# An antibody Fv against Hfq: review of the interface

The binder covered a patch on the RNA chaperone Hfq from a Rhodobiaceae bacterium that ran from an acidic helix, across a loop, onto strands bearing both hydrophobic and charged side chains. All structures and binding outcomes here were computed, not measured.

Target sequence: MLDNSLENISKLNESDFIDSLINEARLVTIFLVSGIKLEGIITSFDLSTITLRGSNNNIQLVYKHAISTILPV

Starting Fv: VH: QVQLQQPGTDLVKPGASVKLSCKASGYIFFAHALHWVKQRPGQGLEWIGNIVSIIGDANQNEKFKNKATLTVDKSSSTAYMHLSSLTSEDSAVYYCAIMARTTNYWGQGTTLTVSS VL: DIVMTQSQKFMSTSVGDRVSVTCKASQNVSRYFAWYQQKPGQSPKALIYSISNRISGVPDRFTGSGSGTDFTLTISDVQSEDLTEYFCEQSKKPPYTFGGGTKLEIK

This is the structural model for those sequences.
Amino acid sequence: MLDNSLENISKLNESDFIDSLINEARLVTIFLVSGIKLEGIITSFDLSTITLRGSNNNIQLVYKHAISTILPV
Amino acid sequence: QVQLQQPGTDLVKPGASVKLSCKASGYIFFAHALHWVKQRPGQGLEWIGNIVSIIGDANQNEKFKNKATLTVDKSSSTAYMHLSSLTSEDSAVYYCAIMARTTNYWGQGTTLTVSS
Amino acid sequence: DIVMTQSQKFMSTSVGDRVSVTCKASQNVSRYFAWYQQKPGQSPKALIYSISNRISGVPDRFTGSGSGTDFTLTISDVQSEDLTEYFCEQSKKPPYTFGGGTKLEIK
């Protein structure tokens, strides 16, 4: 009951945050839980992944469960 | 402090081309898409397109696809808009801008006059 | 293309009054909607992003509201410096488009 409401609010905040970064073509740093840093433009996402494009137009599929932080530059 | 620097005026002849510049300060050049907007005297604003400097992608309004070309020079943190085959209809103020939710900066605009 | 319509080109008001500027989008633009102010000879200045969020430094008398396709900029306690032009803008999908503008004039 309360858990469903909190889960829905959390998902909306995450989606809105990522959607705005995509809409703005904002440069981000993605910190992985492994300590690796990725840099690029988020172009799309779904429930479990984010698509990231780097400076050489390389495309990376990043699994959300591996992400610690998404930081706009 | 001006975050996006544009020359104030440019005077050109019909049929010529011009390259308008927009120099970004700090790292805002790489962090945000850079937009170009046209405003003719007494008229509204027209979005020409944007360019994402770190990856080099440009999105352009189809209306301007044969008129404007957007490029960047990463080493100088400068965005360029090349306008070709100029006519009096191209006389306008051209703005470069960052149009992000919390980061919204506009250059002072370059007034382009196309005059015989 | 998403058409942004500001049906009133001119609106008359007085200092101290409350005035509302409206904008309609031809398609749902979600939260990707902003209000701009432009004074003569100056660049546009963003006032409101995401429908209702004031840009830092914008006075509290400016309030944005609406949803989806119908948007309103309300200015309470109008000041003399507010008697200028206002544009709406959508950034949901390219080409990004602006309303035609609404000029606030002294009554």

Binder residues carry H: for the heavy chain or L: for the light chain, and unprefixed residues belong to Hfq. Numbering is sequential along each chain and follows no antibody scheme.

## The strand face and the acidic helix

Step 1 combined H:H32L, H:I54Y and L:S30R. H:His32 had rested against Arg26, and H:Ile54 against Leu27, Ile41 and Ser55, while L:Ser30 had no stable partner. The predicted outcome for engagement of Hfq was an improvement, and all three changes were kept.

H:Leu32 stayed on Arg26. H:Tyr54 retained the isoleucine's contacts, spread onto Glu39, Gly40 and Gly54, and hydrogen-bonded to Glu39. L:Arg30 formed salt bridges with Asp16 and Asp19, though H:Arg101 lost its hydrogen bond to Ser20. A flat ring over glycines and a positive charge beside aspartates probably both helped, but their contributions were not separated.

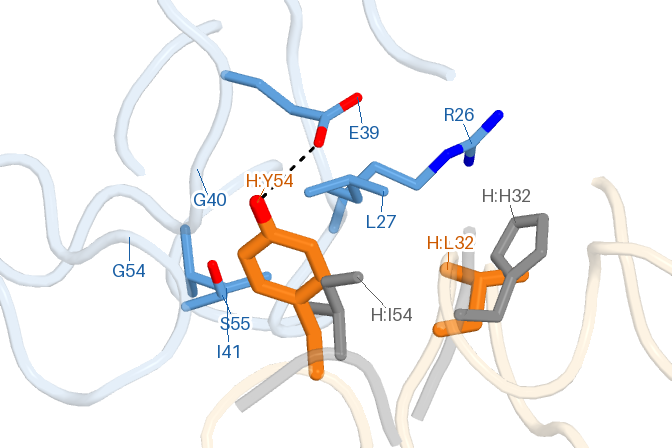
H:I54Y and H:H32L near Arg26, Leu27, Glu39 and Ile41, with old side chains gray, new ones orange and target residues blue. Here and below, any dashes link polar atoms that lie close in one sampled model; the text goes by what most predictions agree on, which may be fewer bonds.

## The central loop and the adjoining helix

Step 2 made H:F30L and H:A33P. H:Phe30 had only grazed Leu27, as H:Ala33 had Glu24 and Ala25. Against the best design so far, the pair likely tied on binding, and it was not kept. H:Leu30 remained peripheral. H:Pro33 settled against Glu24 and Ala25 while H:Val52 left Ala25, so one contact may simply have replaced another.

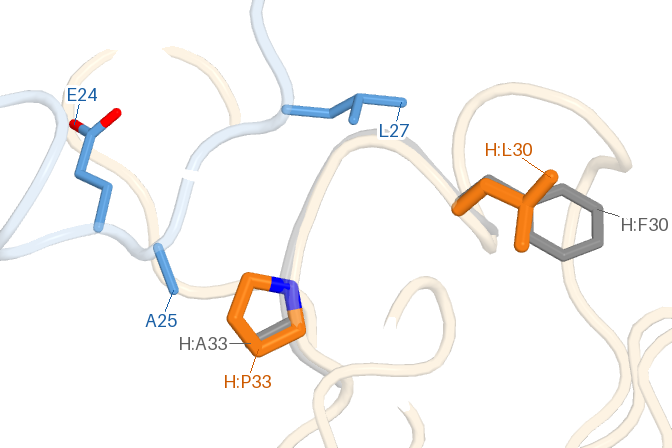
H:A33P and H:F30L beside Glu24, Ala25 and Leu27, with the old binder laid onto the new pose.

Step 3 tried L:Y32I and L:K92T. L:Tyr32 had hydrogen-bonded to Asp19 and leaned on Asn23, which L:Lys92 merely brushed. The direction of predicted binding was steeply downward, and the pair was dropped.

L:Ile32 scarcely reached Asn23, L:Thr92 had no lasting contact, and L:Arg30 lost its bridge to Asp16. New hydrogen bonds from H:Ala33 to Glu24 and H:Arg101 to Ser20 did not compensate. Losing the tyrosine's reach and hydroxyl seemed the likelier cause.

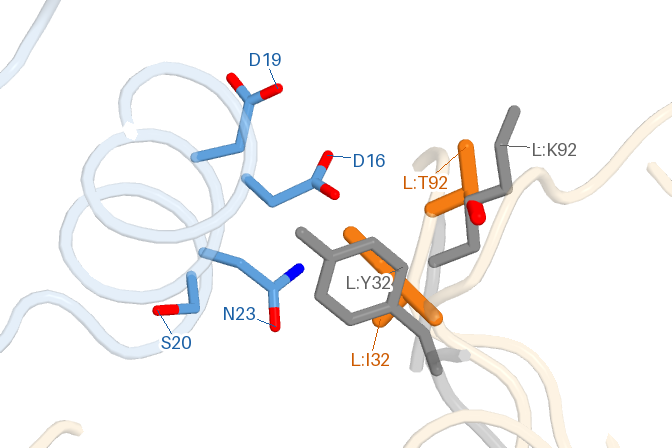
L:Y32I and L:K92T facing Asp16, Asp19, Ser20 and Asn23.

## The heavy-chain footprint

Step 4 brought together H:A33T, H:Y54H and H:D57Q. H:Ala33 had lightly touched Glu24 and Ala25, H:Tyr54 had covered the patch around Gly40, and H:Asp57 had formed a salt bridge with Arg53. I read the prediction as a large loss for binding, and none was kept. The variant could not be placed reliably on Hfq, so its contacts were unknown. Shrinking the ring while removing the charge may have weakened two neighbouring anchors.

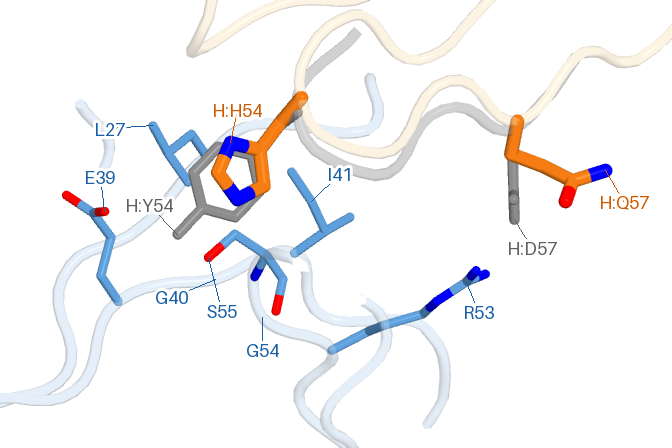
H:Y54H and H:D57Q near Glu39, Ile41 and Arg53, with the variant laid onto the earlier design's pose.

Step 5 introduced H:A31E, H:D57W and H:R101K. H:Ala31 had shared a backbone hydrogen bond with Leu27 and touched Val73. H:Asp57 had paired with Arg53, and H:Arg101 had held Glu24 through packing and a backbone hydrogen bond. Given these changes, the variant was expected to fall far short of the best design so far, and it was discarded. No dependable pose emerged. Crowding near Leu27, the missing acid and the loss of arginine's guanidinium group were all possible causes.

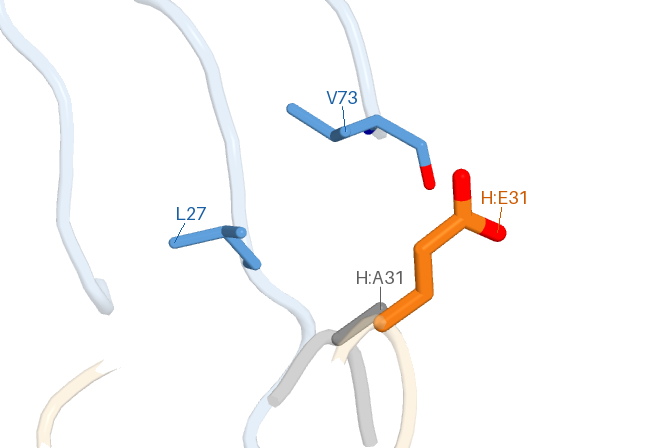
H:A31E beside Leu27 and Val73.

## CDR-L1 and the CDR-H1 rim

Step 6 paired H:F30D with L:Y32R. H:Phe30 had skimmed Leu27, and L:Tyr32 had engaged Asp19 and Asn23. The computed outcome for binding was a loss, so both were left behind.

H:Asp30 still skimmed Leu27, but H:Tyr27 came away from Val73. L:Arg32 hydrogen-bonded to the Asp16 backbone and lay against Asp19 and Ser20, without the tyrosine's bond to Asp19 or its packing on Asn23. Positive charge was apparently no substitute for that fit, although the heavy-chain change may have shared the blame.

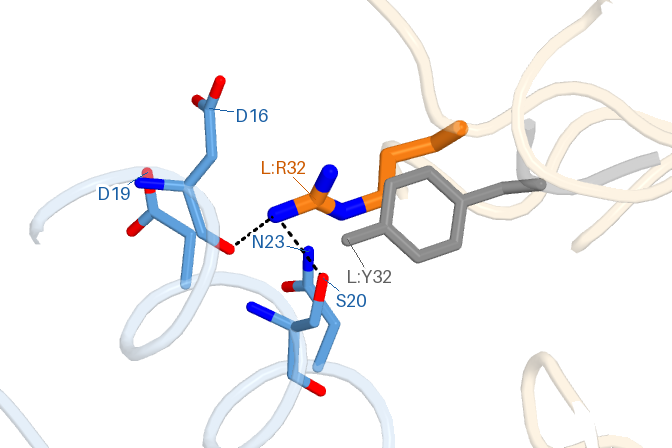
L:Y32R among Asp16, Asp19, Ser20 and Asn23.

Step 7 tested L:R31Y and L:K92H. L:Arg31 had lain against Asp16 and hydrogen-bonded to its backbone and to Ser20, while L:Lys92 had just reached Asn23. Against the best design so far, this was a predicted tie and was not adopted. L:Tyr31 preserved the Asp16 contacts, and L:His92 stayed marginal. The bond to Ser20 disappeared, perhaps offset by L:Tyr32 newly touching Ser20 and bonding to the backbones of Asp19 and Ser20.

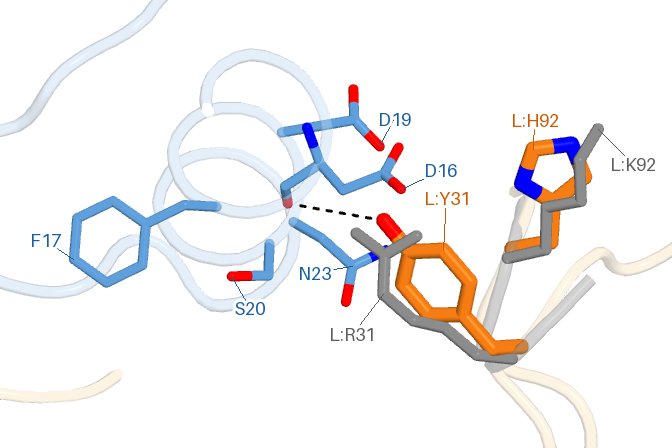
L:R31Y and L:K92H alongside Asp16, Asp19, Ser20 and Asn23.

Step 8 made H:Y27W and H:D57L, where the tyrosine had rested on Val73 and the aspartate had bridged to Arg53. Modelled binding moved downward, and neither change was retained. Both new side chains only grazed those partners, although H:Arg101 regained its bond to Ser20. The missing salt bridge was a plausible cause, with looser packing at Val73 another.

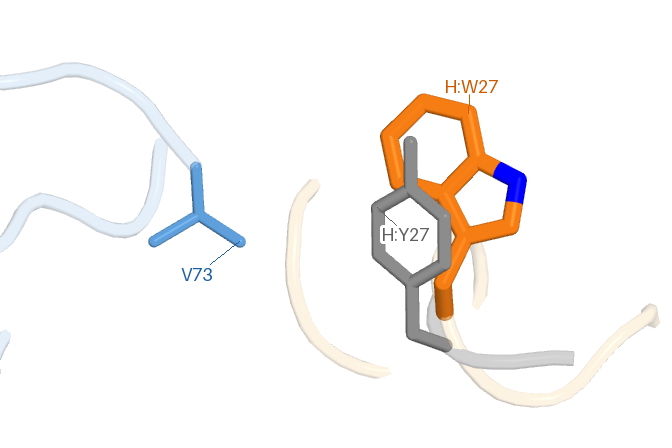
H:Y27W next to Val73.

Step 9 combined H:I28N, H:A31S and L:R31K. H:Ile28 had lacked a steady contact, H:Ala31 had met Leu27 and Val73, and L:Arg31 had engaged Asp16 and Ser20. As I saw it, this was a gain for predicted binding, and all three were carried forward.

H:Asn28 brushed Val73, H:Ser31 kept the alanine's contacts, and L:Lys31 kept the arginine's hydrogen bonds without its packing. H:Arg101 recovered its bond to Ser20, while H:Tyr27 left Val73. These small shifts did not clearly explain the gain.

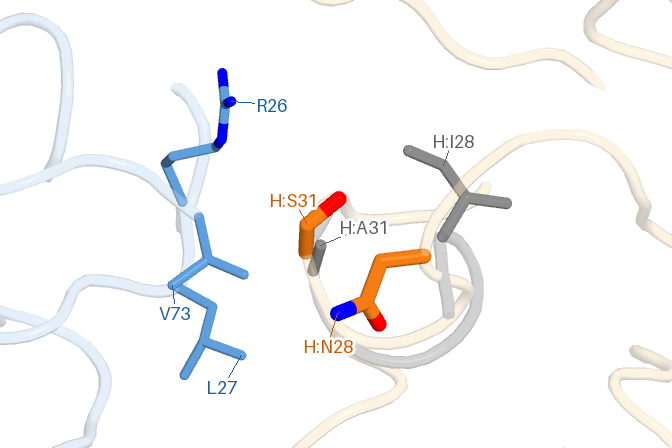
H:A31S and H:I28N near Arg26, Leu27 and Val73.

## The centre of the site and CDR-H2

Step 10 tried H:Y54V, H:R101D and L:S91F. H:Tyr54 had spanned the strand face, H:Arg101 had bonded to Ser20 and formed a salt bridge with Glu24, and the L:Ser91 backbone had bonded to Asn23. The variant was expected to bind far less well than the best design so far and was set aside. Its pose was too uncertain to interpret. An acid facing Glu24 would likely be repelled, and valine could hardly cover the tyrosine's patch.

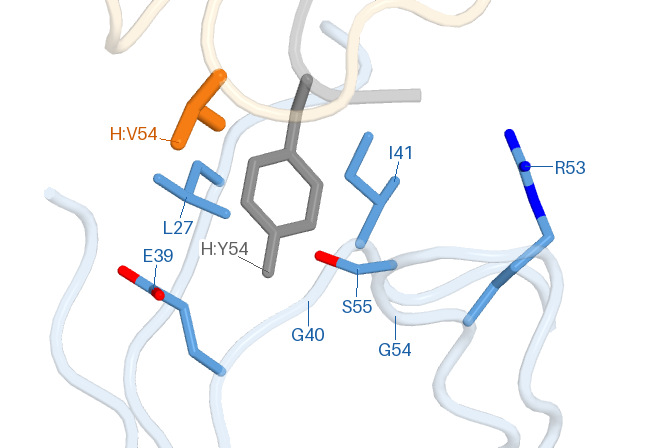
H:Y54V with Leu27, Glu39, Gly40, Ile41 and Gly54.

Step 11 joined H:A33P to H:L34M. H:Ala33 had made only glancing contact with Glu24, and H:Leu34 had no regular partner on Hfq. The modelled outcome for engagement was an improvement, and both were kept.

H:Pro33 nestled against Glu24 and Ala25, H:Val52 again left Ala25, and H:Ile55 gained contact with Ile41. H:Met34 made no steady target contact. Because the proline had been part of a tie in step 2, the gain may have depended on an indirect effect of the methionine or on the changes kept in between.

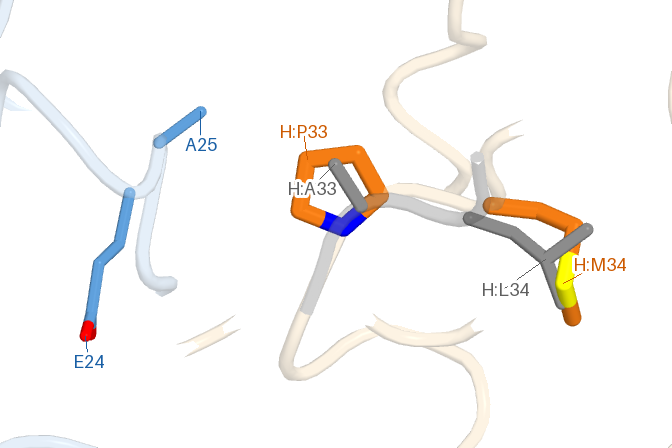
H:A33P and H:L34M with Glu24 and Ala25.

Step 12 made H:D57E and H:A58V. H:Asp57 had paired with Arg53, while H:Ala58 had no consistent contact. The pair likely tied with the best design so far on binding and was not taken up. H:Glu57 maintained the salt bridge and H:Val58 stayed off the target, suggesting that charge mattered more than length opposite Arg53.

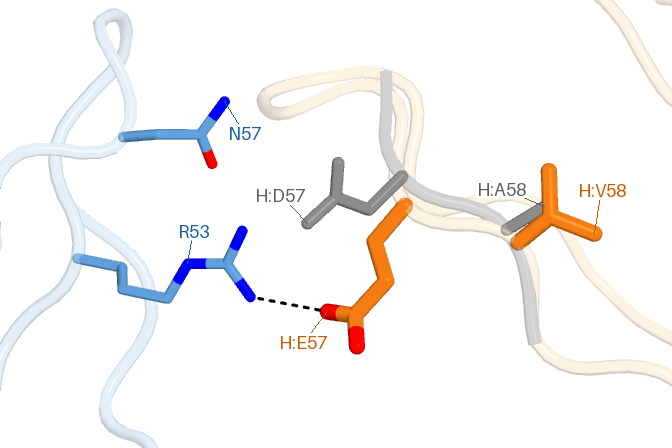
H:D57E and H:A58V near Arg53 and Asn57.

Step 13 introduced H:V52G, H:Y54F and L:S91W. H:Val52 and H:Tyr54 had both touched Ile41, the tyrosine also bonding to Glu39, and L:Ser91 had bonded to Asn23 through its backbone. Predicted binding went down, and the set was dropped.

H:Gly52 lost contact, and H:Phe54 covered most of the old patch but lacked Ile41 and the Glu39 bond. L:Trp91 kept the backbone bond and added packing on Asn23, yet H:Pro33 and H:Arg101 no longer pressed against Glu24. The missing hydroxyl and the thinner packing could each have contributed.

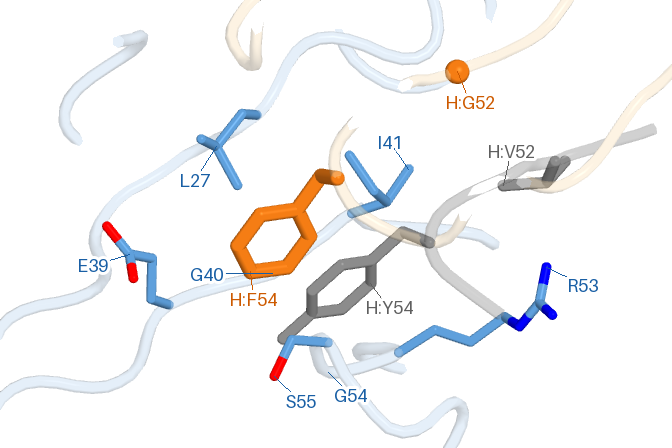
H:Y54F and H:V52G with Leu27, Glu39, Ile41 and Ser55.

Step 14 combined H:P33T, H:A100T and H:R101N. All three original residues had sat against Glu24. The proline had also touched Ala25, and the arginine had hydrogen-bonded to Ser20 and, through its backbone, Glu24. I read the computed result as a large loss for binding, and nothing was kept.

H:Thr33 bonded to the Glu24 backbone and H:Thr100 stayed against Glu24, but H:Asn101 retained only its backbone bond, and H:Ile55 left Ile41. Losing the arginine's reach and charge probably mattered, though no step changed it alone.

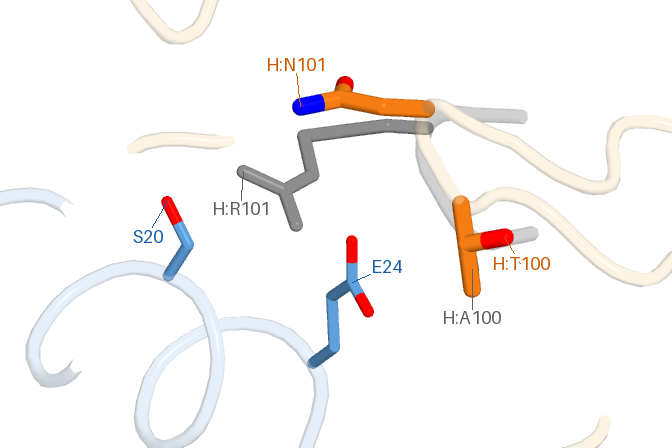
H:R101N and H:A100T beside Ser20 and Glu24.

Step 15 paired H:F30L with H:D57E, where the old residues had grazed Leu27 and bridged to Arg53, respectively. The variant was expected to equal the best design so far in binding and was not adopted. Both contacts survived, although H:Ile55 slipped off Ile41. As in steps 2 and 12, these substitutions appeared to be tolerated.

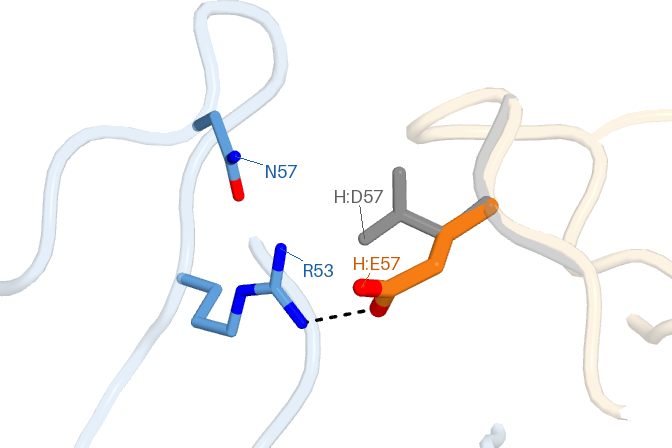
H:D57E near Arg53 and Asn57.

## The whole interface

The best design overall came from step 11 and carried H:I28N, H:A31S, H:H32L, H:A33P, H:L34M, H:I54Y, L:S30R and L:R31K. It was predicted to bind far better than the starting Fv, with a confidently modelled interface.

Final Fv: VH: QVQLQQPGTDLVKPGASVKLSCKASGYNFFSLPMHWVKQRPGQGLEWIGNIVSYIGDANQNEKFKNKATLTVDKSSSTAYMHLSSLTSEDSAVYYCAIMARTTNYWGQGTTLTVSS VL: DIVMTQSQKFMSTSVGDRVSVTCKASQNVRKYFAWYQQKPGQSPKALIYSISNRISGVPDRFTGSGSGTDFTLTISDVQSEDLTEYFCEQSKKPPYTFGGGTKLEIK

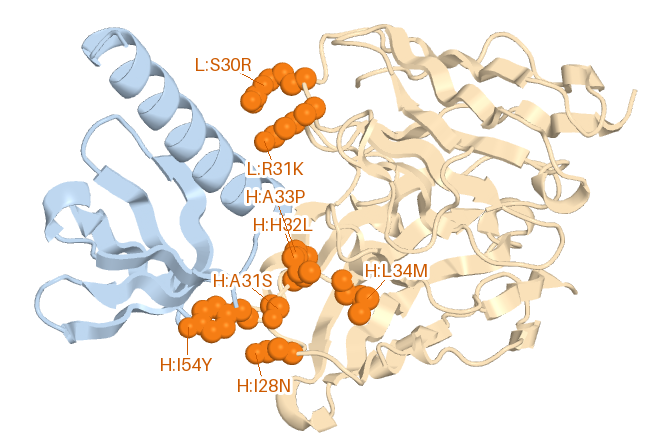
The final complex, with Hfq pale blue, the binder pale orange and side chains that differ from the start as orange spheres.

Because changes always came in groups, preferences at single positions remained inferences. Along the helix, the predictions favored L:Arg30 opposite Asp16 and Asp19, L:Tyr32 against Asp19 and Asn23, and the long, basic H:Arg101 across Ser20 and Glu24, with the L:Ser91 backbone bonding to Asn23. Around the loop, they favored a small H:Ser31 bonded to the backbones of Leu27 and Val73, H:Leu32 on Arg26, and H:Pro33 accompanied by H:Met34. On the strands, they favored tyrosine at H:54, aliphatic side chains at H:52 and H:55 around Ile41, and either acid at H:57 facing Arg53.

H:30, H:58 and L:31 showed some latitude. The predictions disfavored combinations that replaced H:Tyr54, L:Tyr32 or H:Arg101, or that removed the negative charge at H:57.